Nanobody design against a HigA family addiction module antidote protein

Target sequence: MSKRERVPVLPGEVLFSEFMEPFGLSQNALGRAIKVPPIRIHEIVRGKRALTPDTALRLSKFFCTTAEFWLGLQTGYDLGVAKNGLGVVLDDIKPLPGAVERLKKGVPSAHANDGTDVASHRRLKSKQAA

Starting nanobody, with both chains numbered sequentially: QVQLQESGGGLVQAGGSLRLSCAASGRSLSEFSMAWFRQTPGKEREFVAAISRLYGPTLYADSVKGRLTISRGNAKNTVSLQMNVLKPDDTAVYYCAALEKGRSGKYQYWGQGTQVTVSS

This is the structural model for those sequences.
């Protein structure tokens, strides 16, 4: 597992650097395209606003991803932040006797069906032309 | 700081296929978003396809949708353009370009180009 996956990555950084910059897509243009005020995009990109299910659905339509891709990024970020803030508190929580066996009995983990479905990235509608 | 070299161009009949490759030296292509552009004499370079740095979303010009596919070969430090069902209008010099994160959509590094000629 790459060490980079353990650092909290802002969903807005991924949106900006992977979905907007390479295609010359401005925050204003994206806001218009997914029918949200541009300030929402700006705040998500800067990390001042969470990427909600509403935004995830809109982005998934526009960028031909799953909504789960976007929510997975947000969840990974939120877990990273929470782990950093909770560290010693978690050490004091003891597992329920036998819990490991219960978790192994097919309960879906957060990773089993997350939004990182790369097959949905084959095509984007954003424009590069003026 | 990164040098790009295209290959795989040539002469092909309409309806045929070619696979272009862009190899990088000096730096890993995993640091860049990558794109292909094309140019005919006397015209501006035309965007063809792009693939983002990390998660691999792709974008295609309308004129090539469904026929061309951009992909990465990170193990070989390459990006490729699979070109199918080629048309005479696809005749051009094809350029590979790289964009560093944070550079606001202006591709900074360019290859020398490879000629693709599609005959009727």
């Amino acid at each position: 597992m790459s060490k980079r996956e353990r650092v909290p990555v802002l969903p807005g950084e991924v949106l900006f650097s992977e979905f907007m910059e390479p295609f010359g897509l401005s925050q204003n243009a994206l806001g218009r395209a997914i029918k949200v005020p541009p300030i929402r995009i700006h705040e998500i990109v800067r990390g001042k606003r969470a990427l909600t299910p509403d935004t995830a659905l809109r982005l998934s339509k526009f960028f031909c991803t799953t909504a789960e891709f976007w929510l997975g990024l947000q969840t990974g970020y939120d877990l990273g932040v929470a782990k950093n803030g909770l560290g010693v508190v978690l050490d004091d929580i003891k597992p329920l006797p036998g819990a490991v066996e219960r978790l192994k009995k097919g309960v879906p983990s957060a990773h089993a069906n997350d939004g990182t479905d790369v097959a949905s990235h084959r095509r984007l509608k954003s424009k590069q032309a003026a | 700081q990164v040098q790009l070299q295209e290959s795989g161009g040539g002469l092909v009949q309409a309806g045929g296929s070619l696979r272009l490759s862009c190899a990088a030296s000096g730096r890993s292509l995993s640091e860049f978003s990558m794109a292909w552009f094309r140019q005919t004499p006397g015209k501006e370079r035309e965007f063809v396809a792009a693939i983002s740095r990390l998660y691999g979303p792709t974008l295609y010009a309308d004129s090539v949708k469904g026929r061309l596919t951009i992909s990465r070969g990170n193990a070989k430090n390459t990006v490729s353009l699979q070109m199918n069902v080629l048309k005479p209008d696809d005749t051009a010099v094809y350029y590979c370009a790289a964009l560093e994160k944070g550079r606001s959509g202006k591709y900074q590094y360019w290859g020398q180009g490879t000629q693709v000629t599609v005959s009727s």

Every structure and outcome here is computed rather than measured, with each change judged by how its predicted interface fares.

1. What do R103G and S104G do in the nanobody's CDR3? The mutant ranks higher and becomes the current lead. R103 only grazed target E21, whereas G103 hydrogen-bonds to it through the backbone, and G104 keeps the backbone bond that S104 made. Binder S52 also gains a bond to the backbone of target E18. Glycine's flexibility may help the loop settle around E21.

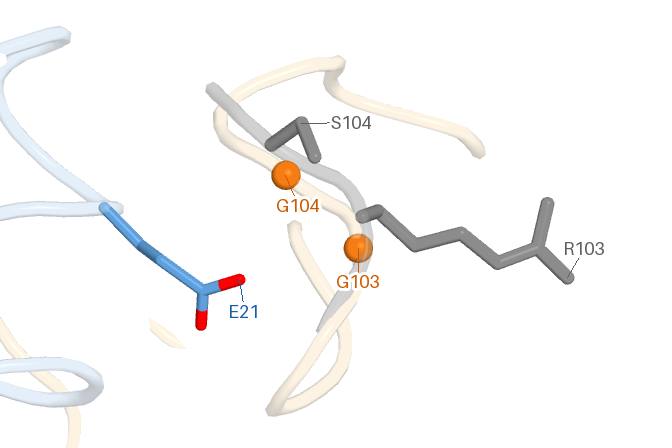
R103G and S104G beside target E21, with old side chains gray, new ones orange and target residues blue. Dashes in these pictures mark polar contacts in a single prediction; some don't hold up in repeat predictions, and the text doesn't count them.

2. What if S52D in CDR2 joins G103E and Y107E in CDR3? This is expected to reduce affinity greatly, and no reliable binding mode emerges. S52 hydrogen-bonded to target E18, G103 to E21, and Y107 to the backbone of P22. Placing three carboxylates near an acidic helix plausibly causes repulsion.

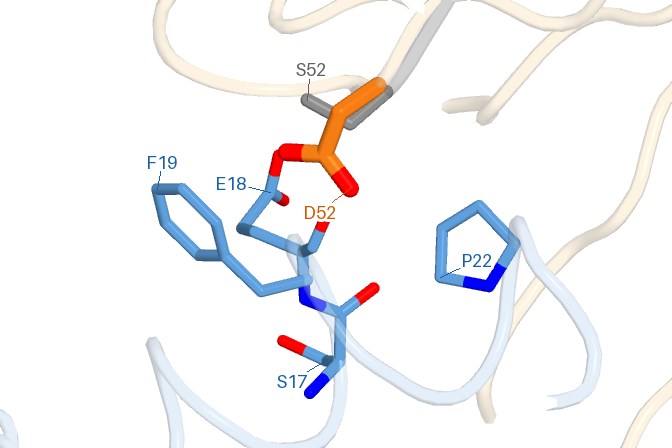
S52D laid onto the earlier pose, with target S17, E18, F19 and P22.

3. How does the lead respond to S33R in CDR1 with L59I in CDR2? It ranks far lower, with no trustworthy placement on the target. S33 rested against target P22 and L59 against F23. Arginine may be too long for serine's space, and isoleucine branches closer to the backbone than leucine, but either could be responsible.

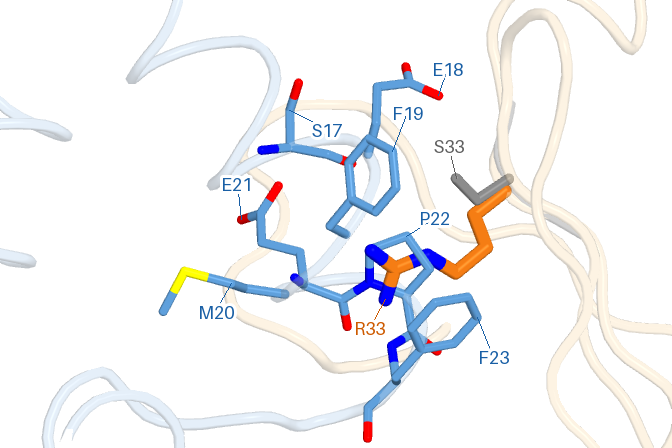
S33R laid onto the earlier pose, with target S17 through F23.

4. And A50I in CDR2 with G103L in CDR3? The pair is expected to reduce affinity, and the pose becomes uncertain. A50 lay against target F23, where isoleucine may not fit. G103 reached target E21 with its backbone, which leucine would make less flexible.

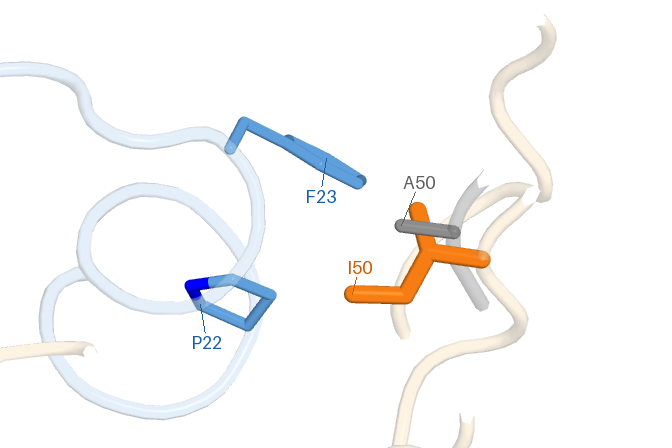
A50I with target P22 and F23.

5. What follows from Y55G and G56D in CDR2, together with G104S in CDR3? The mutant falls far below the current lead and has no dependable pose. Y55 covered target V14, E18 and F69, and glycine removes that whole ring. D56 adds negative charge where glycine brushed target E18, while G104S restores the starting serine. The missing ring and added charge are both plausible causes.

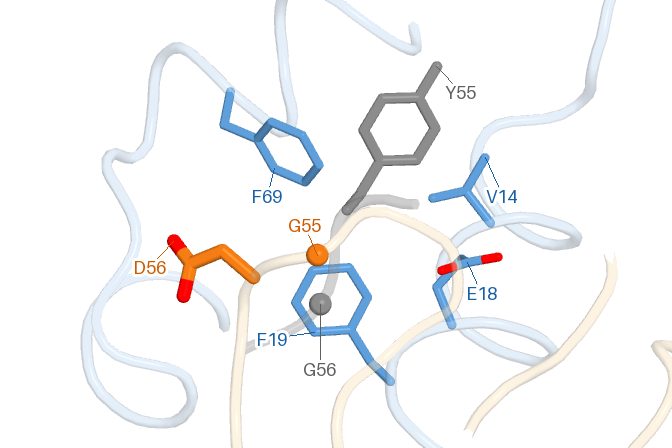
Y55G and G56D laid onto the earlier pose, with target V14, E18, F19 and F69.

6. Where do L54I, Y55F and P57A, all in CDR2, take the design? They are expected to enhance affinity greatly, and this mutant becomes the current lead. I54 still meets target E18, F55 still covers V14, E18 and F69, and A57 touches F19 and F23 as proline did. Binder R53 even loses its salt bridge to E18, and S52 its bond to that residue's backbone. The contacts do not explain the gain, though shedding a hydroxyl beside nonpolar residues could contribute.

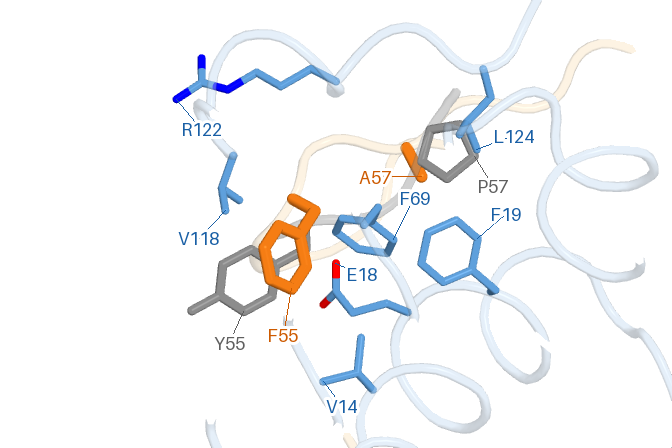
Y55F and P57A, with the old binder laid onto the new pose, near target V14, E18, F19, F69, V118, R122 and L124.

7. Suppose S52D and T58E in CDR2 come with L99V in CDR3? The ranking drops steeply, and the complex cannot be modelled with confidence. Aspartate again replaces a hydrogen-bond partner of target E18 with a like charge. T58 only skimmed target F23, and valine shortens the side chain that lay against E21 and P22. Repulsion and looser packing may both matter.

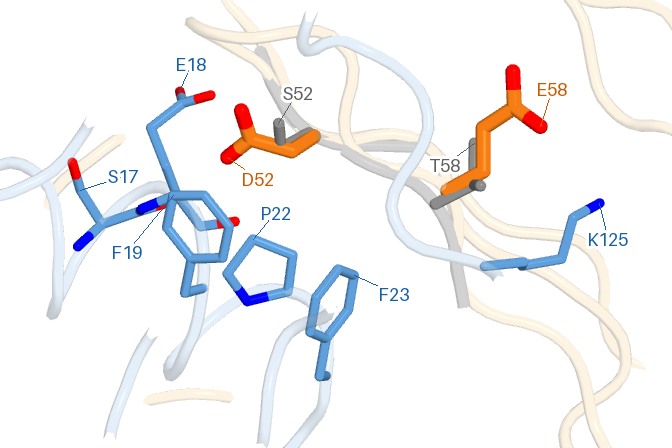
S52D and T58E laid onto the earlier pose, with target S17, E18, F19, P22, F23 and K125.

8. What about S52L and G56W in CDR2, plus G105R in CDR3? A large reduction in affinity is expected, with no convincing pose. Leucine cannot make the side-chain hydrogen bond that S52 offered target E18. The two glycines were only lightly in touch with target E18 and E21, but large replacements may crowd the interface or distort the loops.

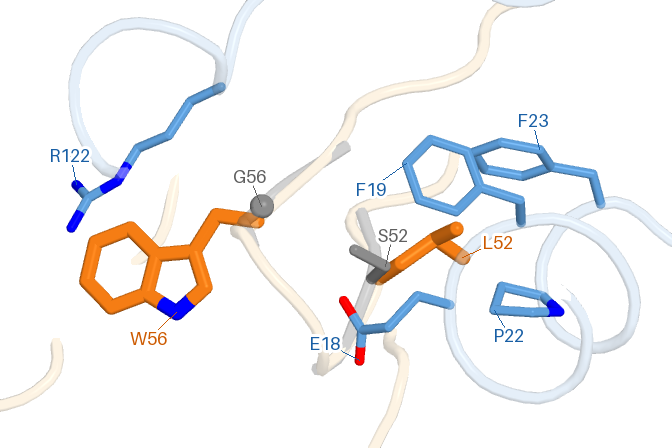
S52L and G56W laid onto the earlier pose, with target E18, F19, P22, F23 and R122.

9. How do F55Y and A57G compare with the lead's CDR2? They rank much lower. Y55 keeps phenylalanine's contacts with target V14, E18 and F69, but G57 loses F19 and only grazes F23. This suggests that alanine's methyl group fills a useful space, although the added hydroxyl may share the blame.

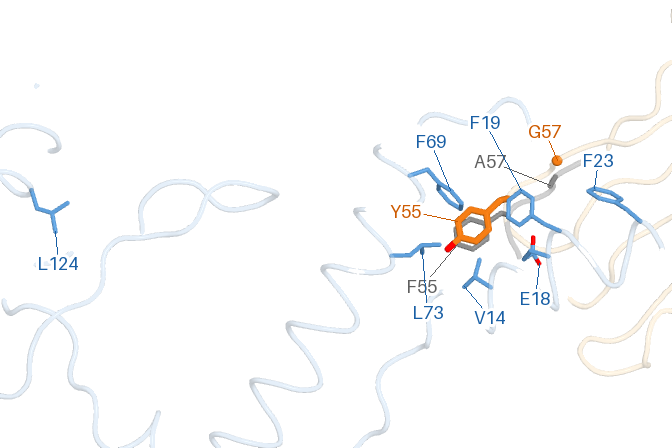
F55Y and A57G with target V14, E18, F19, F23, F69, L73 and L124.

10. What happens with F55Q and L59F in CDR2 and L99W in CDR3? Predicted affinity is greatly reduced, and the nanobody's placement is unresolved. Glutamine removes the ring that covered target V14, E18 and F69. Meanwhile, larger rings replace the leucines against target F23 and against E21 and P22. Crowding is possible, but the three effects cannot be separated.

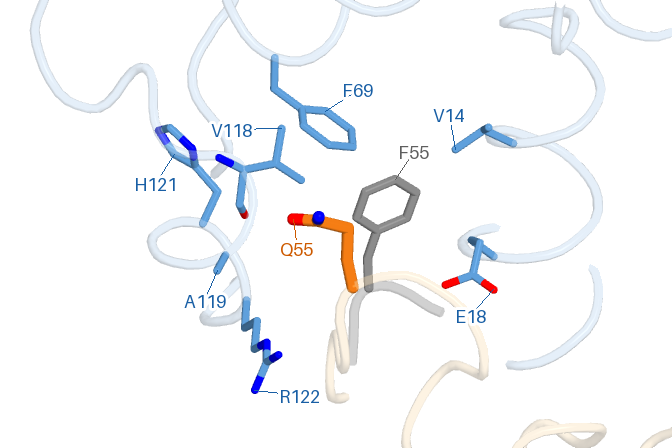
F55Q laid onto the earlier pose, with target V14, E18, F69, V118, A119, H121 and R122.

11. Now take T58F in CDR2 with L99R and K101I in CDR3: what results? The mutant ranks far lower and yields no reliable complex. Isoleucine cannot form the salt bridge that K101 made with target E13, and arginine brings charge to a nonpolar contact with P22. T58 had little contact with target F23, so the ring's effect there is unclear.

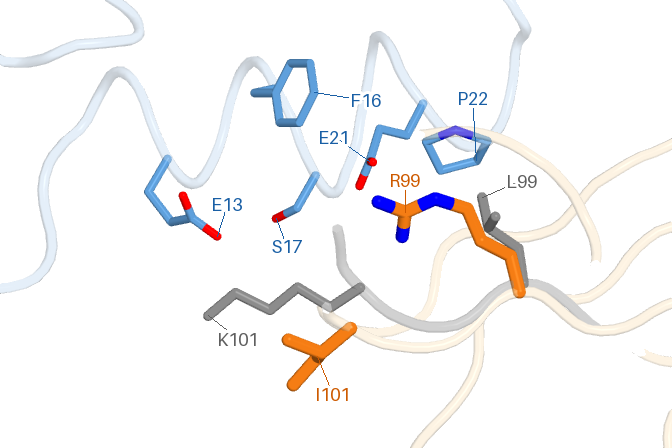
L99R and K101I laid onto the earlier pose, with target E13, F16, S17, E21 and P22.

12. What comes of S33L in CDR1 alongside S52T and I54G in CDR2? They are expected to reduce affinity sharply, leaving the pose in doubt. Leucine adds bulk against target P22, threonine adds a methyl beside the hydrogen bond to E18, and glycine removes a side chain that leaned on E18. The mutant may be overfilled in one place and hollow in another.

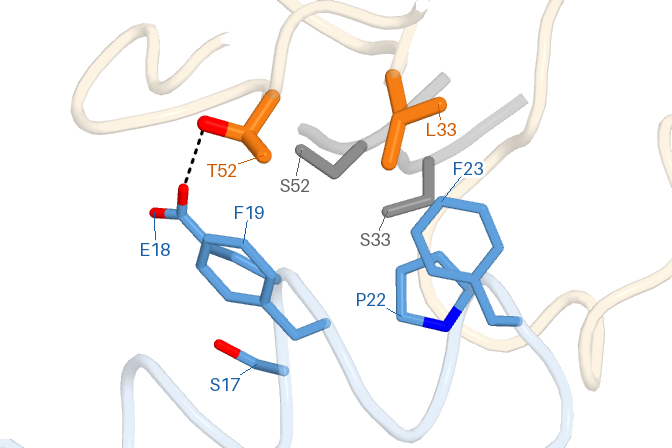
S52T and S33L with target S17, E18, F19, P22 and F23.

13. How does A50N in CDR2 fare with G102D and G105V in CDR3? It ranks well below the current lead, a large drop with no credible docking. Asparagine puts a polar group where alanine met target F23. G102 bonded to target E21 through its backbone, so aspartate there risks repulsion, while valine may stiffen the loop where G105 passed close to E21.

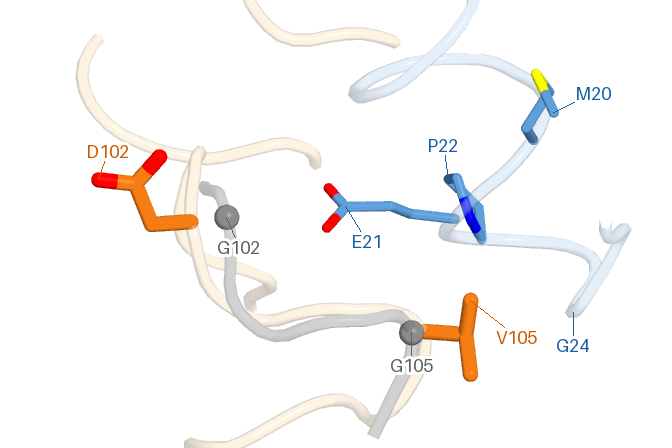
G105V and G102D with target M20, E21, P22 and G24.

14. What if CDR2's F55Y is paired with Y107F in CDR3? Affinity is expected to fall. Y55 keeps the same target contacts, but F107 lacks the hydroxyl that bonded to the backbone of target P22 and now hardly reaches it. That lost bond is a likely cost, though F55Y has appeared in both this mutant and mutant 9 and may contribute.

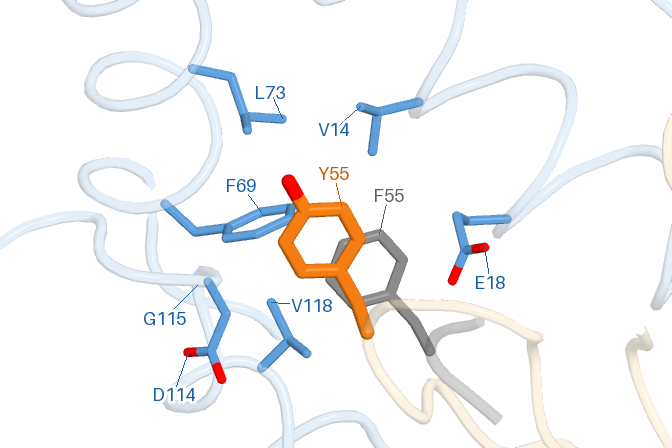
F55Y with target V14, E18, F69, L73, D114, G115 and V118.

15. What is the effect of F55E and L59M in CDR2 with L99F in CDR3? The combination is expected to enhance affinity and becomes the current lead. The nanobody repositions, so E55 leaves target V14 and E18 and lies against F19, T65 and F69. M59 reaches target L25 as well as F23, and F99 keeps E21 and P22. Binder S52 trades E18 for F19 and F23, while R53 swaps its backbone bond to E18 for a salt bridge. Wider nonpolar contact may explain the gain, but no single replacement can be credited.

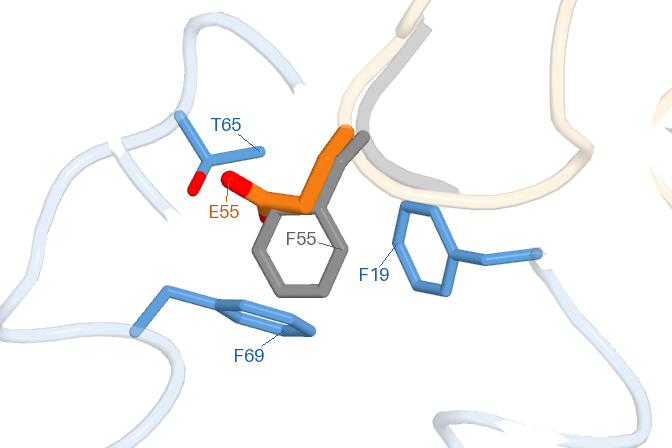
F55E, with the old binder laid onto the new pose, near target F19, T65 and F69.

16. What do M59I in CDR2 and K101T and G104Y in CDR3 bring? The mutant ranks lower. In a somewhat different pose, Y104 spreads across target F16, M20, E21, G24 and L25, and binder G105 now bonds to the backbone of E21. However, T101 loses target S17 and the E13 salt bridge, I59 loses L25, and binder E55 loses F19. The new contacts apparently do not repay these losses.

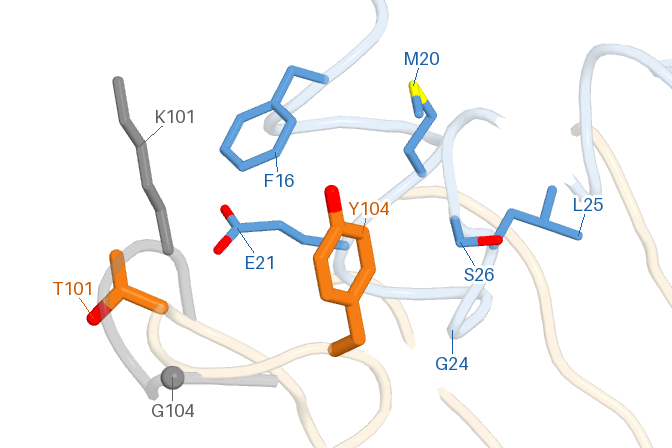
G104Y and K101T, with the old binder laid onto the new pose, near target F16, M20, E21, G24, L25 and S26.

17. How do S33E, S52D and G102Y, one in each CDR, play out? They are expected to reduce affinity greatly, and no pose is well supported. S33 sat against target P22 and S52 against F19 and F23, nonpolar surroundings where burying carboxylates would be costly. Tyrosine also adds bulk where G102 just brushed target E21.

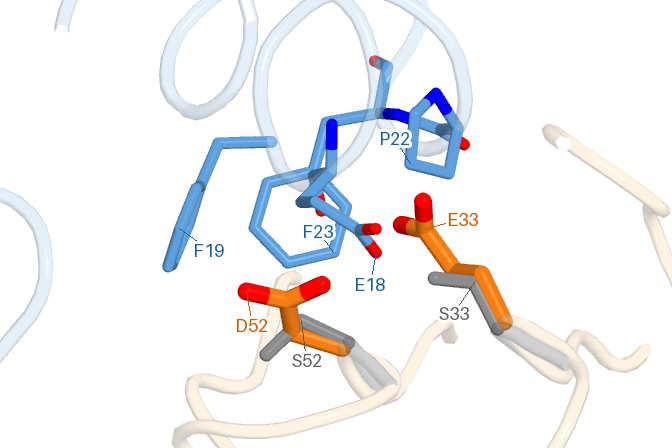
S52D and S33E laid onto the earlier pose, with target E18, F19, P22 and F23.

The best design overall is mutant 15, which carries R103G, S104G, L54I, P57A, L59M, L99F and glutamate at position 55. It ranks far above the start, with a confidently predicted interface.

Final sequence: QVQLQESGGGLVQAGGSLRLSCAASGRSLSEFSMAWFRQTPGKEREFVAAISRIEGATMYADSVKGRLTISRGNAKNTVSLQMNVLKPDDTAVYYCAAFEKGGGGKYQYWGQGTQVTVSS

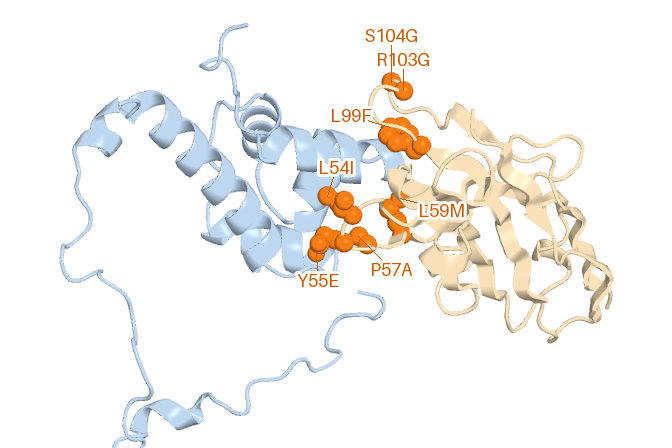
The final complex, with the target pale blue, the binder pale orange and side chains that differ from the start as orange spheres.

The predictions favor a binder that covers the target's nonpolar F19, P22 and F23 while meeting the glutamates along the same helix. Small binder residues at 33, 50, 52 and 57 fit against that patch, with nonpolar I54, M59 and F99 around them. R53 and K101 supply positive charges for target E18 and E13, the Y107 hydroxyl bonds to the backbone of P22, and a glycine-rich CDR3 offers its backbone to E21. Position 55 appears to depend on the pose: phenylalanine serves in the earlier one and glutamate in the final one, both touching target F69.

The predictions disfavor bulk or charge at binder positions 33, 50 and 52, acids beside target E18 and E21, and stripping the side chain from 54, 55 or 57. They also discourage giving up the K101 charge or the Y107 hydroxyl. Because every mutant combined replacements, these preferences are inferences about individual positions.